# Swaps in an antibody Fv against the transcription factor WhiB

The surface this antibody Fv covers on WhiB, a transcription factor from Streptosporangiaceae, centres on an arginine-rich helix and its neighbouring loops. A glycine-containing loop lies under the light chain (VL), and a helix near the target's C terminus lies under the heavy chain (VH). All structures and binding outcomes here come from computation, not measurement.

Target sequence: MTYRSTHSNGHPAFLSAEQVRSRLGGATSLPECVYDPELHTGPRRTIESAEQRAAREQVAREVCADCALRRRCGRYALSVRPSSGVWAGRTAAEIGETTSRVESLEVA

Starting Fv: VH: QVQLVQSGAEVKKPGASVKVSCKASGYNFLLYEINWVRQAPGQGLEWMGDINPIIVDTQYDKKFQGRVTMTRDTSISTAYMELSRLRSDDTAVYYCARSDSYKDDYGGMDVWGQGTTVTVSS VL: DIQMTQSPSFLSASVGDRVTITCRASQGISNHLAWYQQKPEKAPKRLIYAASSLSSGVPSRFSGSGSGTEFTLTISSLQPEDFATYYCQQDFYYPDTFGQGTKLEIK

In silico complex, binder last:
Amino acid sequence: MTYRSTHSNGHPAFLSAEQVRSRLGGATSLPECVYDPELHTGPRRTIESAEQRAAREQVAREVCADCALRRRCGRYALSVRPSSGVWAGRTAAEIGETTSRVESLEVA
Amino acid sequence: QVQLVQSGAEVKKPGASVKVSCKASGYNFLLYEINWVRQAPGQGLEWMGDINPIIVDTQYDKKFQGRVTMTRDTSISTAYMELSRLRSDDTAVYYCARSDSYKDDYGGMDVWGQGTTVTVSS
Amino acid sequence: DIQMTQSPSFLSASVGDRVTITCRASQGISNHLAWYQQKPEKAPKRLIYAASSLSSGVPSRFSGSGSGTEFTLTISSLQPEDFATYYCQQDFYYPDTFGQGTKLEIK
């Protein structure tokens, strides 16, 4: 039973070194989120209040803000269009809104 | 045509703040990040940080963390860089420059503003 | 932070010469390297992006090559308007970093 394959949705925190290299544009270092994956994807078996989630997500944003790979992760997240988690300092909802807005602007 | 036009030269005393503006035209402001790069007299280029205009996402070089704030006003397609607690070694030309946020990976900064000279003297 | 080291720091050459400037990154940056030309009192102008892609409007005598940690900018036949300072820049890892510059003078 592999916790990573069912939970990860491809999040950088769960990628192997080989997957980091292939999905993050050739990166040879690991993103900061690998050191605390549940900070970015949420607690596995715990129900969070809205306040707890907001606090956790704020800390995750701060970790991403210090990550040298944030630009690579951001581009990757736009291609994945995740449904959950904090990626490159943004929630999946924020990423989805950005993707939709950018697509709308490019068509117009 | 794609253009970034910056605010005029500034003379400041140590301890003051400066806010430089960068007005974009000829393209969709929301599709590009704005970078700020400075160059001290006779020196090379130094990246200060960038801002994503859609979500006000910023990244600063640690050298400037705590003294720099990058913002934007999407209604007038303008980015701003404010540097506080100025000292004489902040004397430089400050450039804004755009980079592609969403289409082309690996682009660098394809359009630059004309630069804003900030002089900090006692 | 990724250190970008250019060589040479100064270069003197004649019109018509082939000029090569190198840039070395302290860690692998894939092909995430751009080259800029800067003339006195002017903003930098991007020449090359993605290590080898020529920017629009840039003469074909300019070319870039390399990946990983070693990169080159080549001017195949130097023209009088090419005397300037040249910078490499990486944007693979934050913070973005520039090389220290190569000042190209024409003999």
């Amino acid at each position: 039973m592999t916790y990573r394959s069912t939970h990860s949705n491809g999040h950088p925190a769960f990628l192997s070194a080989e997957q980091v290299r292939s999905r993050l544009g050739g990166a040879t270092s690991l993103p900061e989120c690998v050191y605390d994956p549940e900070l970015h994807t949420g607690p596995r078996r715990t129900i969070e209040s809205a306040e707890q989630r907001a606090a956790r997500e704020q800390v995750a944003r701060e970790v991403c803000a210090d990550c040298a790979l944030r630009r690579r992760c951001g581009r990757y997240a736009l291609s994945v269009r995740p449904s959950s988690g904090v990626w490159a300092g943004r929630t999946a909802a924020e990423i989805g809104e950005t993707t939709s807005r950018v697509e709308s602007l490019e068509v117009a | 045509q794609v253009q970034l036009v910056q605010s005029g030269a500034e003379v400041k005393k140590p301890g003051a703040s400066v806010k430089v503006s960068c007005k974009a035209s000829g393209y969709n402001f929301l599709l590009y990040e704005i970078n700020w790069v400075r160059q001290a007299p006779g020196q090379g280029l130094e990246w200060m940080g960038d801002i994503n205009p859609i979500i006000v996402d910023t990244q600063y070089d640690k050298k400037f963390q705590g003294r720099v704030t990058m913002t934007r006003d999407t209604s007038i397609s303008t980015a701003y860089m404010e540097l506080s607690r100025l000292r004489s070694d902040d004397t430089a030309v400050y450039y804004c420059a755009r980079s592609d946020s969403y289409k082309d990976d690996y682009g660098g900064m394809d359009v630059w503003g004309q630069g804003t000279t900030v002089t900090v003297s006692s | 932070d990724i250190q970008m080291t250019q060589s040479p720091s100064f270069l003197s050459a004649s019109v018509g010469d082939r000029v090569t400037i190198t840039c070395r990154a302290s860690q692998g940056i894939s092909n995430h390297l751009a080259w800029y030309q800067q003339k006195p009192e002017k903003a930098p102008k991007r020449l090359i992006y993605a290590a080898s892609s020529l920017s629009s409007g840039v003469p074909s005598r300019f070319s870039g090559s390399g990946s990983g940690t070693e990169f080159t900018l080549t001017i195949s036949s130097l023209q009088p308007e090419d005397f300037a300072t040249y910078y490499c820049q990486q944007d693979f890892y934050y913070p973005d970093t520039f090389g220290q510059g190569t000042k190209l003078e024409i003999k």

Numbering is sequential along each chain and follows no antibody scheme. Binder residues carry the label VH or VL, and all others belong to the target. Each candidate is compared with the parent sequence, the best design so far.

## Candidate 1: VL Tyr93Phe

VL Tyr93, in CDR-L3, hydrogen-bonds to target Ser29 and rests against Ala68 and Leu69. The Phe variant is predicted to bind far less tightly than the parent sequence. It has no reliable modelled placement, but since the swap removes only a hydroxyl, that group's hydrogen bonding probably matters.

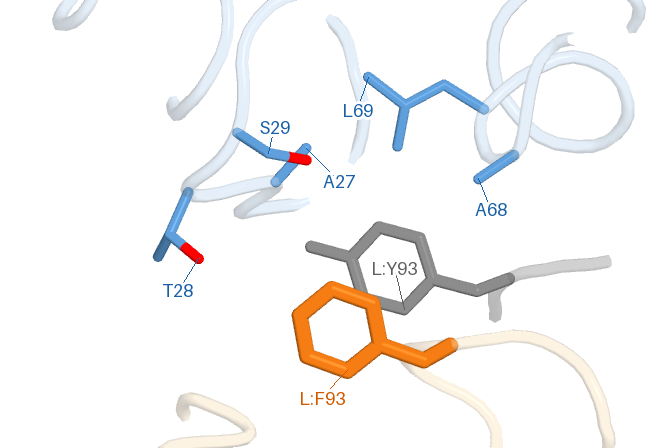
VL Tyr93Phe near target Ser29, Ala68 and Leu69, with the old side chain gray, the new one orange and target residues blue. In every panel, a dashed line is a polar contact in that particular model; the text goes by what most predictions agree on, which may be fewer bonds.

## Candidate 2: VL His32Asp

VL His32, in CDR-L1, forms a hydrogen bond with target Arg72. By the prediction, the Asp variant probably binds much worse, and its contacts are uncertain. An acid can pair with arginine, but the short aspartate may not reach where the histidine ring does.

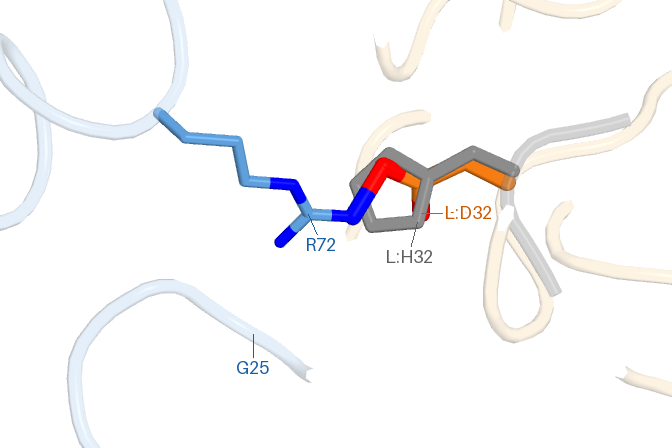
VL His32Asp beside target Gly25 and Arg72.

## Candidate 3: VH Asp57Trp

VH Asp57, in CDR-H2, forms salt bridges with target Arg70 and Arg90 and lies against the latter. The change to Trp seems to hurt predicted binding badly. No dependable complex emerges. The salt bridges are necessarily lost, and the indole may be too bulky for the space between these arginines.

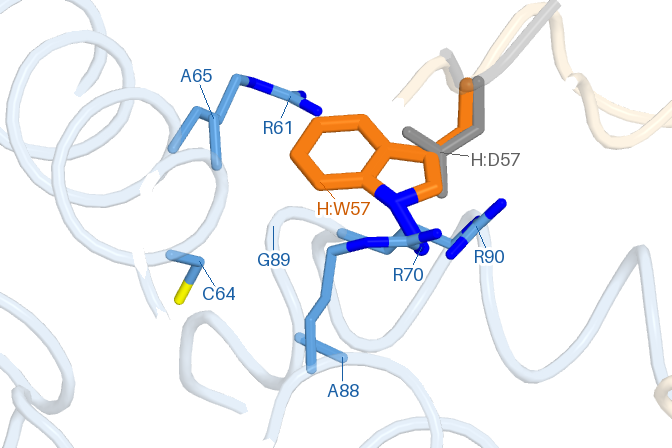
VH Asp57Trp among target Arg70, Ala88 and Arg90.

## Candidate 4: VH Asp104Trp

VH Asp104, in CDR-H3, hydrogen-bonds through its backbone to target Arg75. The Trp variant is computed to bind less tightly than the parent sequence, with its placement unresolved. A backbone bond does not require aspartate, so the cost may come from altered loop shape or from losing negative charge near the arginines.

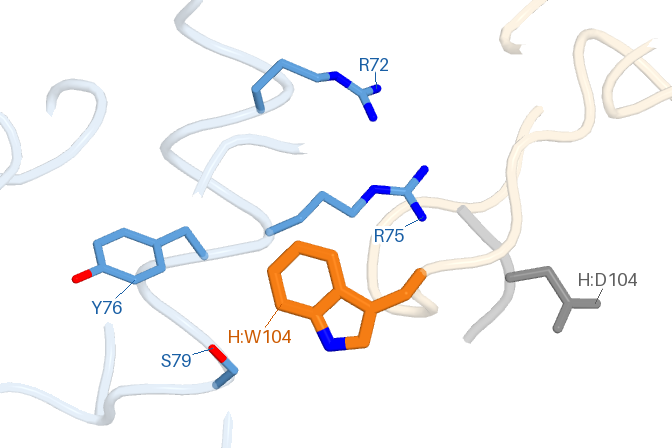
VH Asp104Trp laid onto the parent's pose, near target Arg72, Arg75 and Tyr76.

## Candidate 5: VH Asp105Ser

VH Asp105, also in CDR-H3, makes salt bridges to target Arg72 and Arg75 and leans on Arg75. The Ser variant is expected to bind much worse. The model leaves its contacts unsettled, but a short, neutral serine cannot replace that charge pairing, which likely explains the drop.

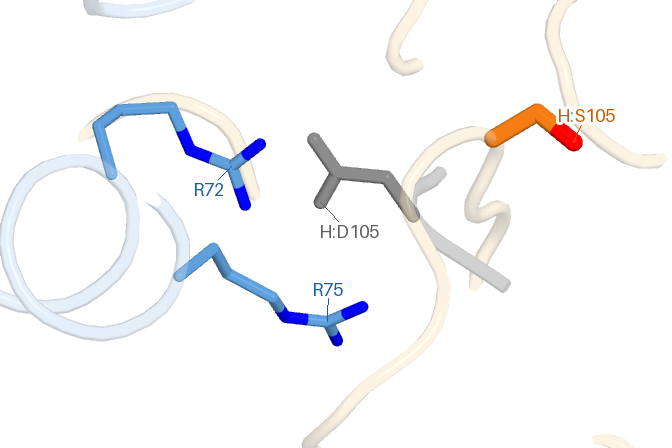
VH Asp105Ser overlaid on the parent's pose, with target Arg72 and Arg75.

## Candidate 6: VH Leu31Tyr + VH Asp57Tyr + VH Ser101Val

VH Leu31, in CDR-H1, sits against target Leu105 and Glu106. VH Asp57 pairs with Arg70 and Arg90, and VH Ser101, in CDR-H3, grazes Arg75. Together the swaps seem to hurt modelled binding severely, leaving no trustworthy structure. An aromatic ring at VH 57 is again a suspect, but its effect cannot be separated from the others.

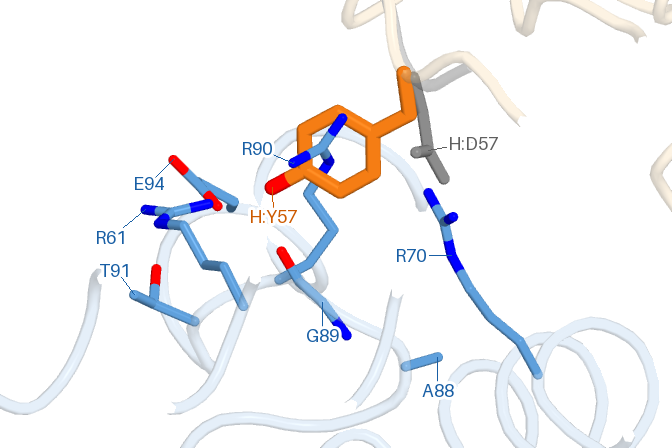
VH Asp57Tyr laid onto the parent's pose, near target Arg70, Ala88 and Arg90.

## Candidate 7: VL Tyr93Leu

VL Tyr93 spans from target Ser29 to Ala68 and Leu69. The Leu variant is predicted to bind far less tightly than the parent sequence and cannot be placed with confidence. With Phe also faring poorly, hydrophobicity alone looks insufficient, and the site appears to favor a hydroxyl held out on a ring.

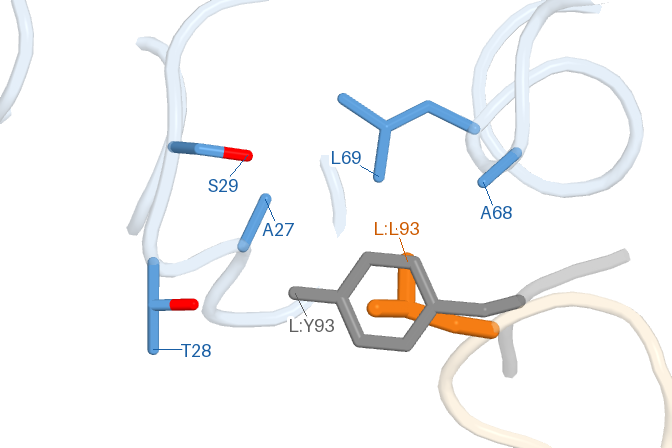
VL Tyr93Leu facing target Ser29, Ala68 and Leu69.

## Candidate 8: VH Ile54Leu

VH Ile54, in CDR-H2, only brushes target Thr98, Arg101 and Val102. The Leu variant probably binds much better, according to the model, and becomes the parent sequence.

VH Leu54 settles against Arg101, while VL Tyr94 loses a hydrogen bond to Arg71. Moving the side-chain branch one carbon outward plausibly improves the fit against the arginine's aliphatic stem.

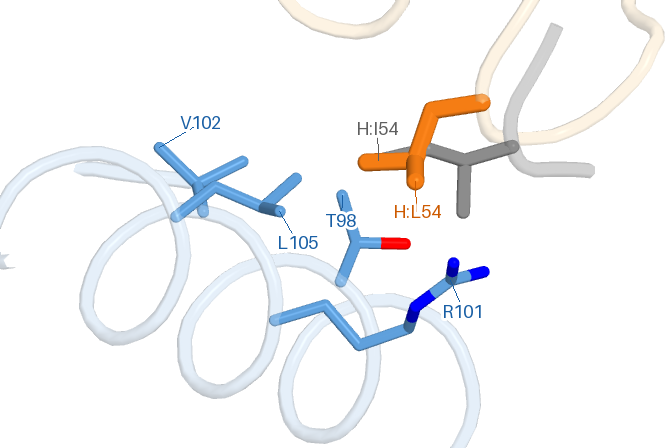
VH Ile54Leu beside target Thr98, Arg101 and Val102.

## Candidate 9: VL Phe92Glu

VL Phe92, in CDR-L3, covers target Gly25, Gly26, Ala27 and Arg72, and its backbone hydrogen-bonds to Arg72. The change to Glu seems to hurt computed binding greatly. No clear binding geometry results. Despite the nearby arginine, burying a carboxylate against the glycine loop is probably costly.

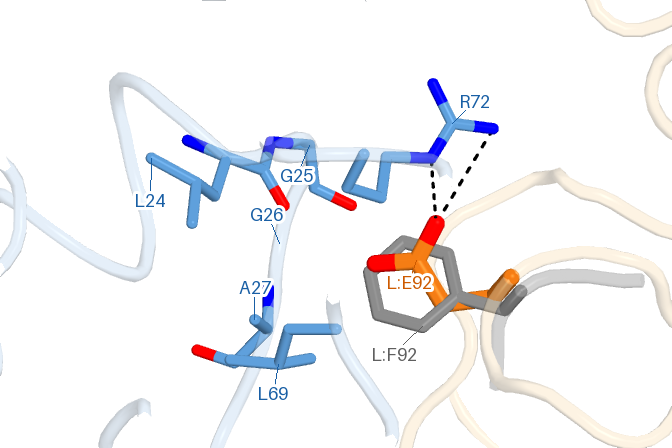
VL Phe92Glu near target Gly25, Gly26, Ala27 and Arg72.

## Candidate 10: VL His32Trp

VL His32 still hydrogen-bonds to target Arg72. The Trp variant is modelled as binding less tightly than the parent sequence.

The indole lies on Arg72 and bonds to the Gly25 backbone, and VL Ser30 gains contact with Gly26. However, the hydrogen bonds to Arg72 from VL 32 and from the VL Phe92 backbone disappear, which may outweigh the added packing.

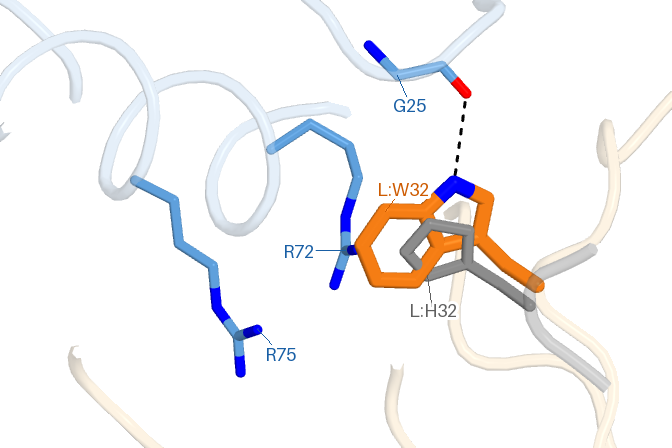
VL His32Trp with target Gly25, Arg72 and Arg75.

## Candidate 11: VH Lys103Leu

VH Lys103, in CDR-H3, makes a backbone hydrogen bond to target Arg75. The Leu variant is expected to bind worse.

Leucine only skims Arg75 and Glu106. VH Asp57 also stops packing against Arg90, and VL Phe92 loses its backbone bond to Arg72. Such scattered losses suggest a change in the loop that shifts how the Fv sits.

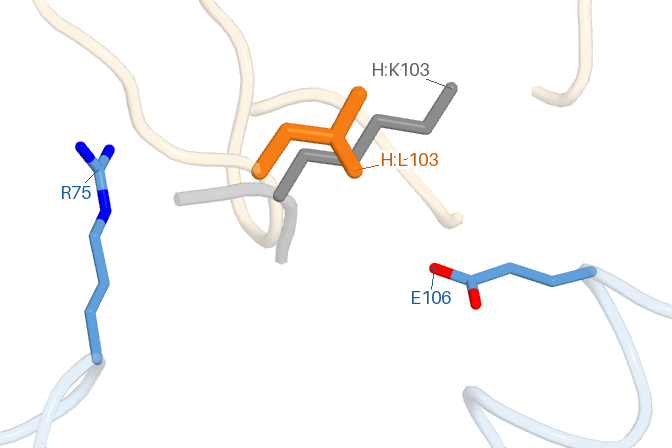
VH Lys103Leu near target Arg75 and Glu106.

## Candidate 12: VL Phe92Trp

VL Phe92 lies against the target's Gly25 to Ala27 stretch and Arg72. The change to Trp seems to hurt predicted binding sharply, and the new contacts cannot be read reliably. Aromatic character is retained, so the larger ring may simply not fit.

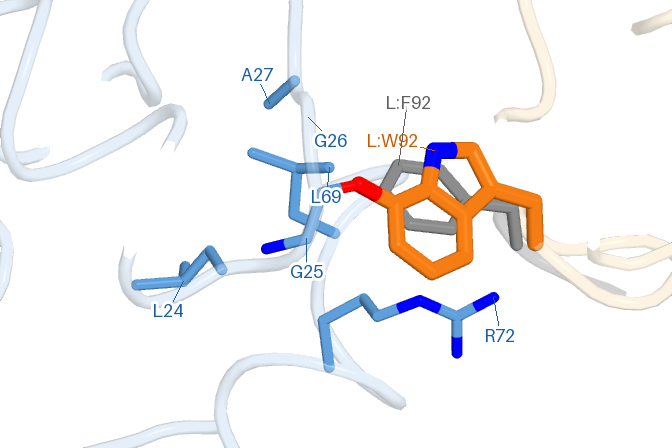
VL Phe92Trp beside target Gly25, Ala27 and Arg72.

## Candidate 13: VH Gln59Tyr

VH Gln59, in CDR-H2, hydrogen-bonds to target Arg70 and the backbone of Ala65. The Tyr variant is predicted to bind more tightly than the parent sequence, and the swap is carried forward with VH Ile54Leu.

Tyrosine makes only glancing contact with Ala65, Asp66, Cys67 and Arg70, and VL Phe92 loses its backbone bond to Arg72. These contacts do not explain the gain.

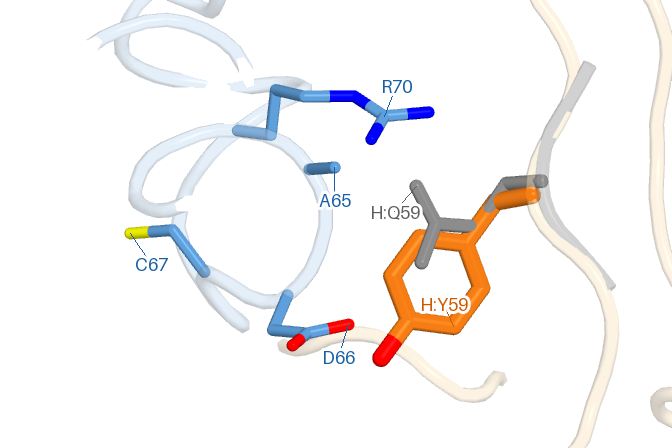
VH Gln59Tyr near target Ala65, Asp66, Cys67 and Arg70.

## Candidate 14: VL Asp96Leu

VL Asp96, in CDR-L3, forms a salt bridge with target Arg71. By the calculation, the Leu variant probably binds worse. Leucine hardly reaches Arg71, and since it resembles aspartate in shape, the missing charge is the likely cause.

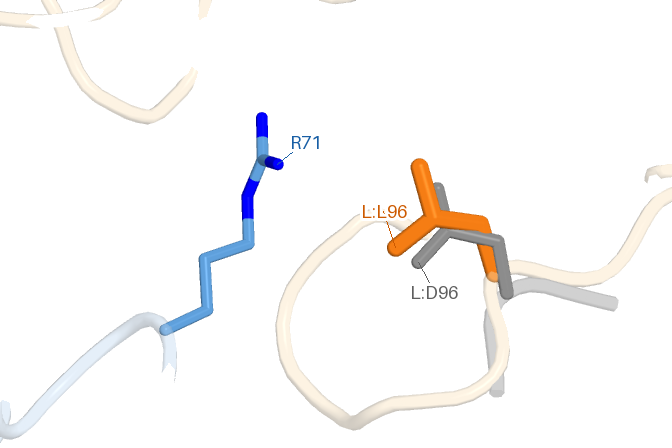
VL Asp96Leu opposite target Arg71.

## Candidate 15: VH Ile55Tyr + VH Ser101Thr + VL Tyr93Gln

VH Ile55, in CDR-H2, rests on target Arg90 and Thr98, with a backbone bond to Arg90. In this parent, the VH Ser101 backbone bonds to Arg75, while VL Tyr93 bonds to the Thr28 backbone and contacts Ala68 and Leu69. The combined change seems to hurt modelled binding heavily.

VH Tyr55 keeps the packing and hydrogen-bonds to Arg90, and VH Thr101 keeps the backbone bond, but VL Gln93 retains only Ala68. Elsewhere, VL His32 gains a bond to the Gly25 backbone and VL Asp91 a salt bridge to Arg72. VH Asp57 loses its Arg90 salt bridge, and VL Phe92 lifts off Gly25 and Arg72. Losing VL Tyr93 fits the earlier results, though no swap is isolated here.

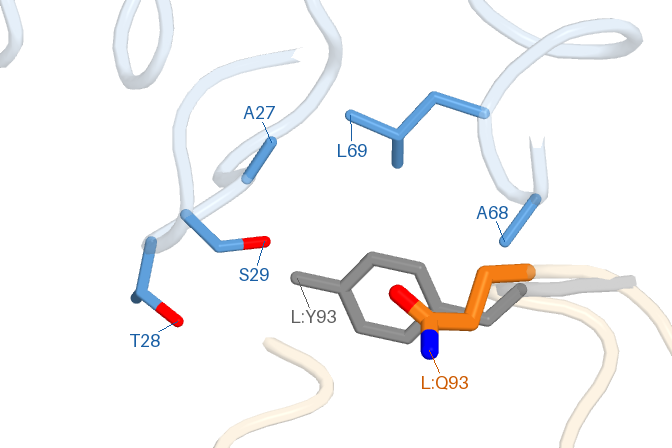
VL Tyr93Gln with target Thr28, Ala68 and Leu69.

## Candidate 16: VL Phe92Ser

VL Phe92 continues to cover target Gly25, Gly26, Ala27 and Arg72. The Ser variant is computed to bind less tightly than the parent sequence. Serine hydrogen-bonds to Arg72 through both backbone and side chain, but these bonds apparently do not repay the lost nonpolar packing.

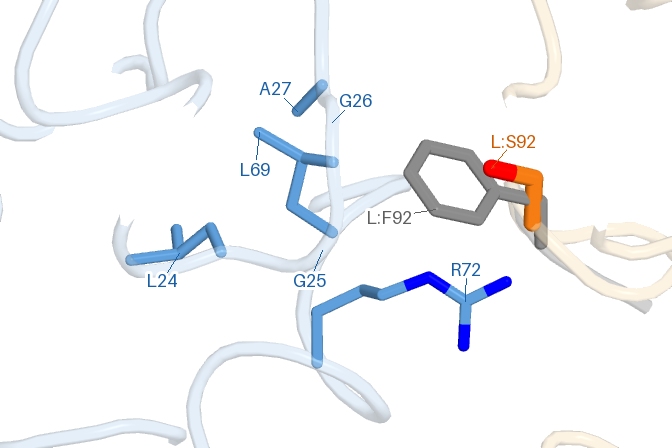
VL Phe92Ser near target Gly25, Gly26, Ala27 and Arg72.

## Candidate 17: VH Asp57Gln + VH Thr58Tyr + VL Phe92Leu

VH Asp57 pairs with target Arg70 and Arg90, and the backbone of neighbouring VH Thr58 bonds to Arg70. VL Phe92 covers the glycine loop and Arg72. The variant probably binds better, by the prediction, and all three swaps enter the parent sequence.

VH Gln57 lies along Arg70 and hydrogen-bonds to the Ala88 backbone, while VH Tyr58 keeps the backbone bond to Arg70. VL Leu92 packs only against Arg72, but VL His32 now contacts Gly25 and bonds to its backbone, and VL Tyr93 reaches Ala27. The smaller leucine may let its neighbours close onto the loop, though the credit belongs to the set.

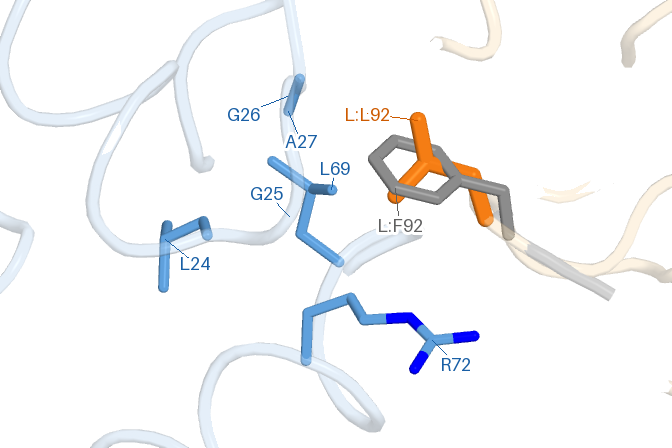
VL Phe92Leu beside target Gly25, Ala27 and Arg72.

## Candidate 18: VH Ser101Phe

VH Ser101 holds target Arg75 through a backbone hydrogen bond. The change to Phe seems to do almost nothing to predicted binding, so the parent sequence stays.

The bond persists, the ring meets Arg71, Gly74 and Arg75, and VH Leu31 gains contact with Val102. VH Asp100 loses its backbone bond to Arg75, which may cancel these gains.

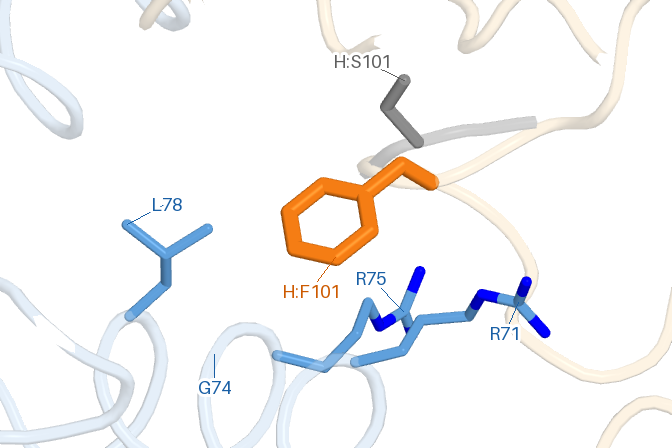
VH Ser101Phe among target Arg71, Gly74, Arg75 and Leu78.

## The resulting design and the target's preferences

The best design overall is candidate 17, carrying VH Ile54Leu + VH Asp57Gln + VH Thr58Tyr + VH Gln59Tyr + VL Phe92Leu. It is predicted to bind far better than the starting Fv, and its interface is modelled with confidence.

Final Fv: VH: QVQLVQSGAEVKKPGASVKVSCKASGYNFLLYEINWVRQAPGQGLEWMGDINPLIVQYYYDKKFQGRVTMTRDTSISTAYMELSRLRSDDTAVYYCARSDSYKDDYGGMDVWGQGTTVTVSS VL: DIQMTQSPSFLSASVGDRVTITCRASQGISNHLAWYQQKPEKAPKRLIYAASSLSSGVPSRFSGSGSGTEFTLTISSLQPEDFATYYCQQDLYYPDTFGQGTKLEIK

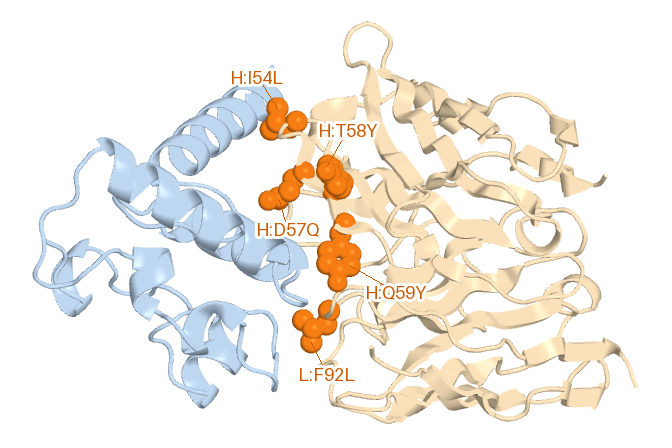
The whole final complex, with the target pale blue, the binder pale orange and side chains that differ from the start as orange spheres.

The predictions favor well-placed acids and backbone hydrogen bonds around the target's central arginines. Arg71 pairs with VH Glu33, VH Asp50 and VL Asp96, and Arg75 is held by the backbones of VH Asp100, VH Ser101 and VH Lys103. Keeping that lysine is favored, as is keeping VH Asp104 and VH Asp105, although these two acids are not among the final model's main contacts.

On the VL side, the predictions favor tyrosine at VL 93, whose ring and hydroxyl link the target's Ala27 to Ser29 stretch with Ala68 and Leu69. Beside it, VL Tyr94 lies across Ala68, Arg70 and Arg71. Target Arg72 is best served by a hydrogen-bonding histidine at VL 32 and a moderately sized nonpolar residue, Leu or Phe, at VL 92.

In CDR-H2, they favor leucine at VH 54 against Arg101 and tyrosine at VH 59, which rests on Asp66 and Arg70 in the final model. VH 57 suits a polar, nonaromatic side chain, which need not be charged when accompanied by the other swaps of candidate 17.

The predictions argue against tryptophan at VH 57, VH 104, VL 32 and VL 92, against removing the acids at VH 105 and VL 96, and against adding one at VL 32 or VL 92 merely because an arginine is near.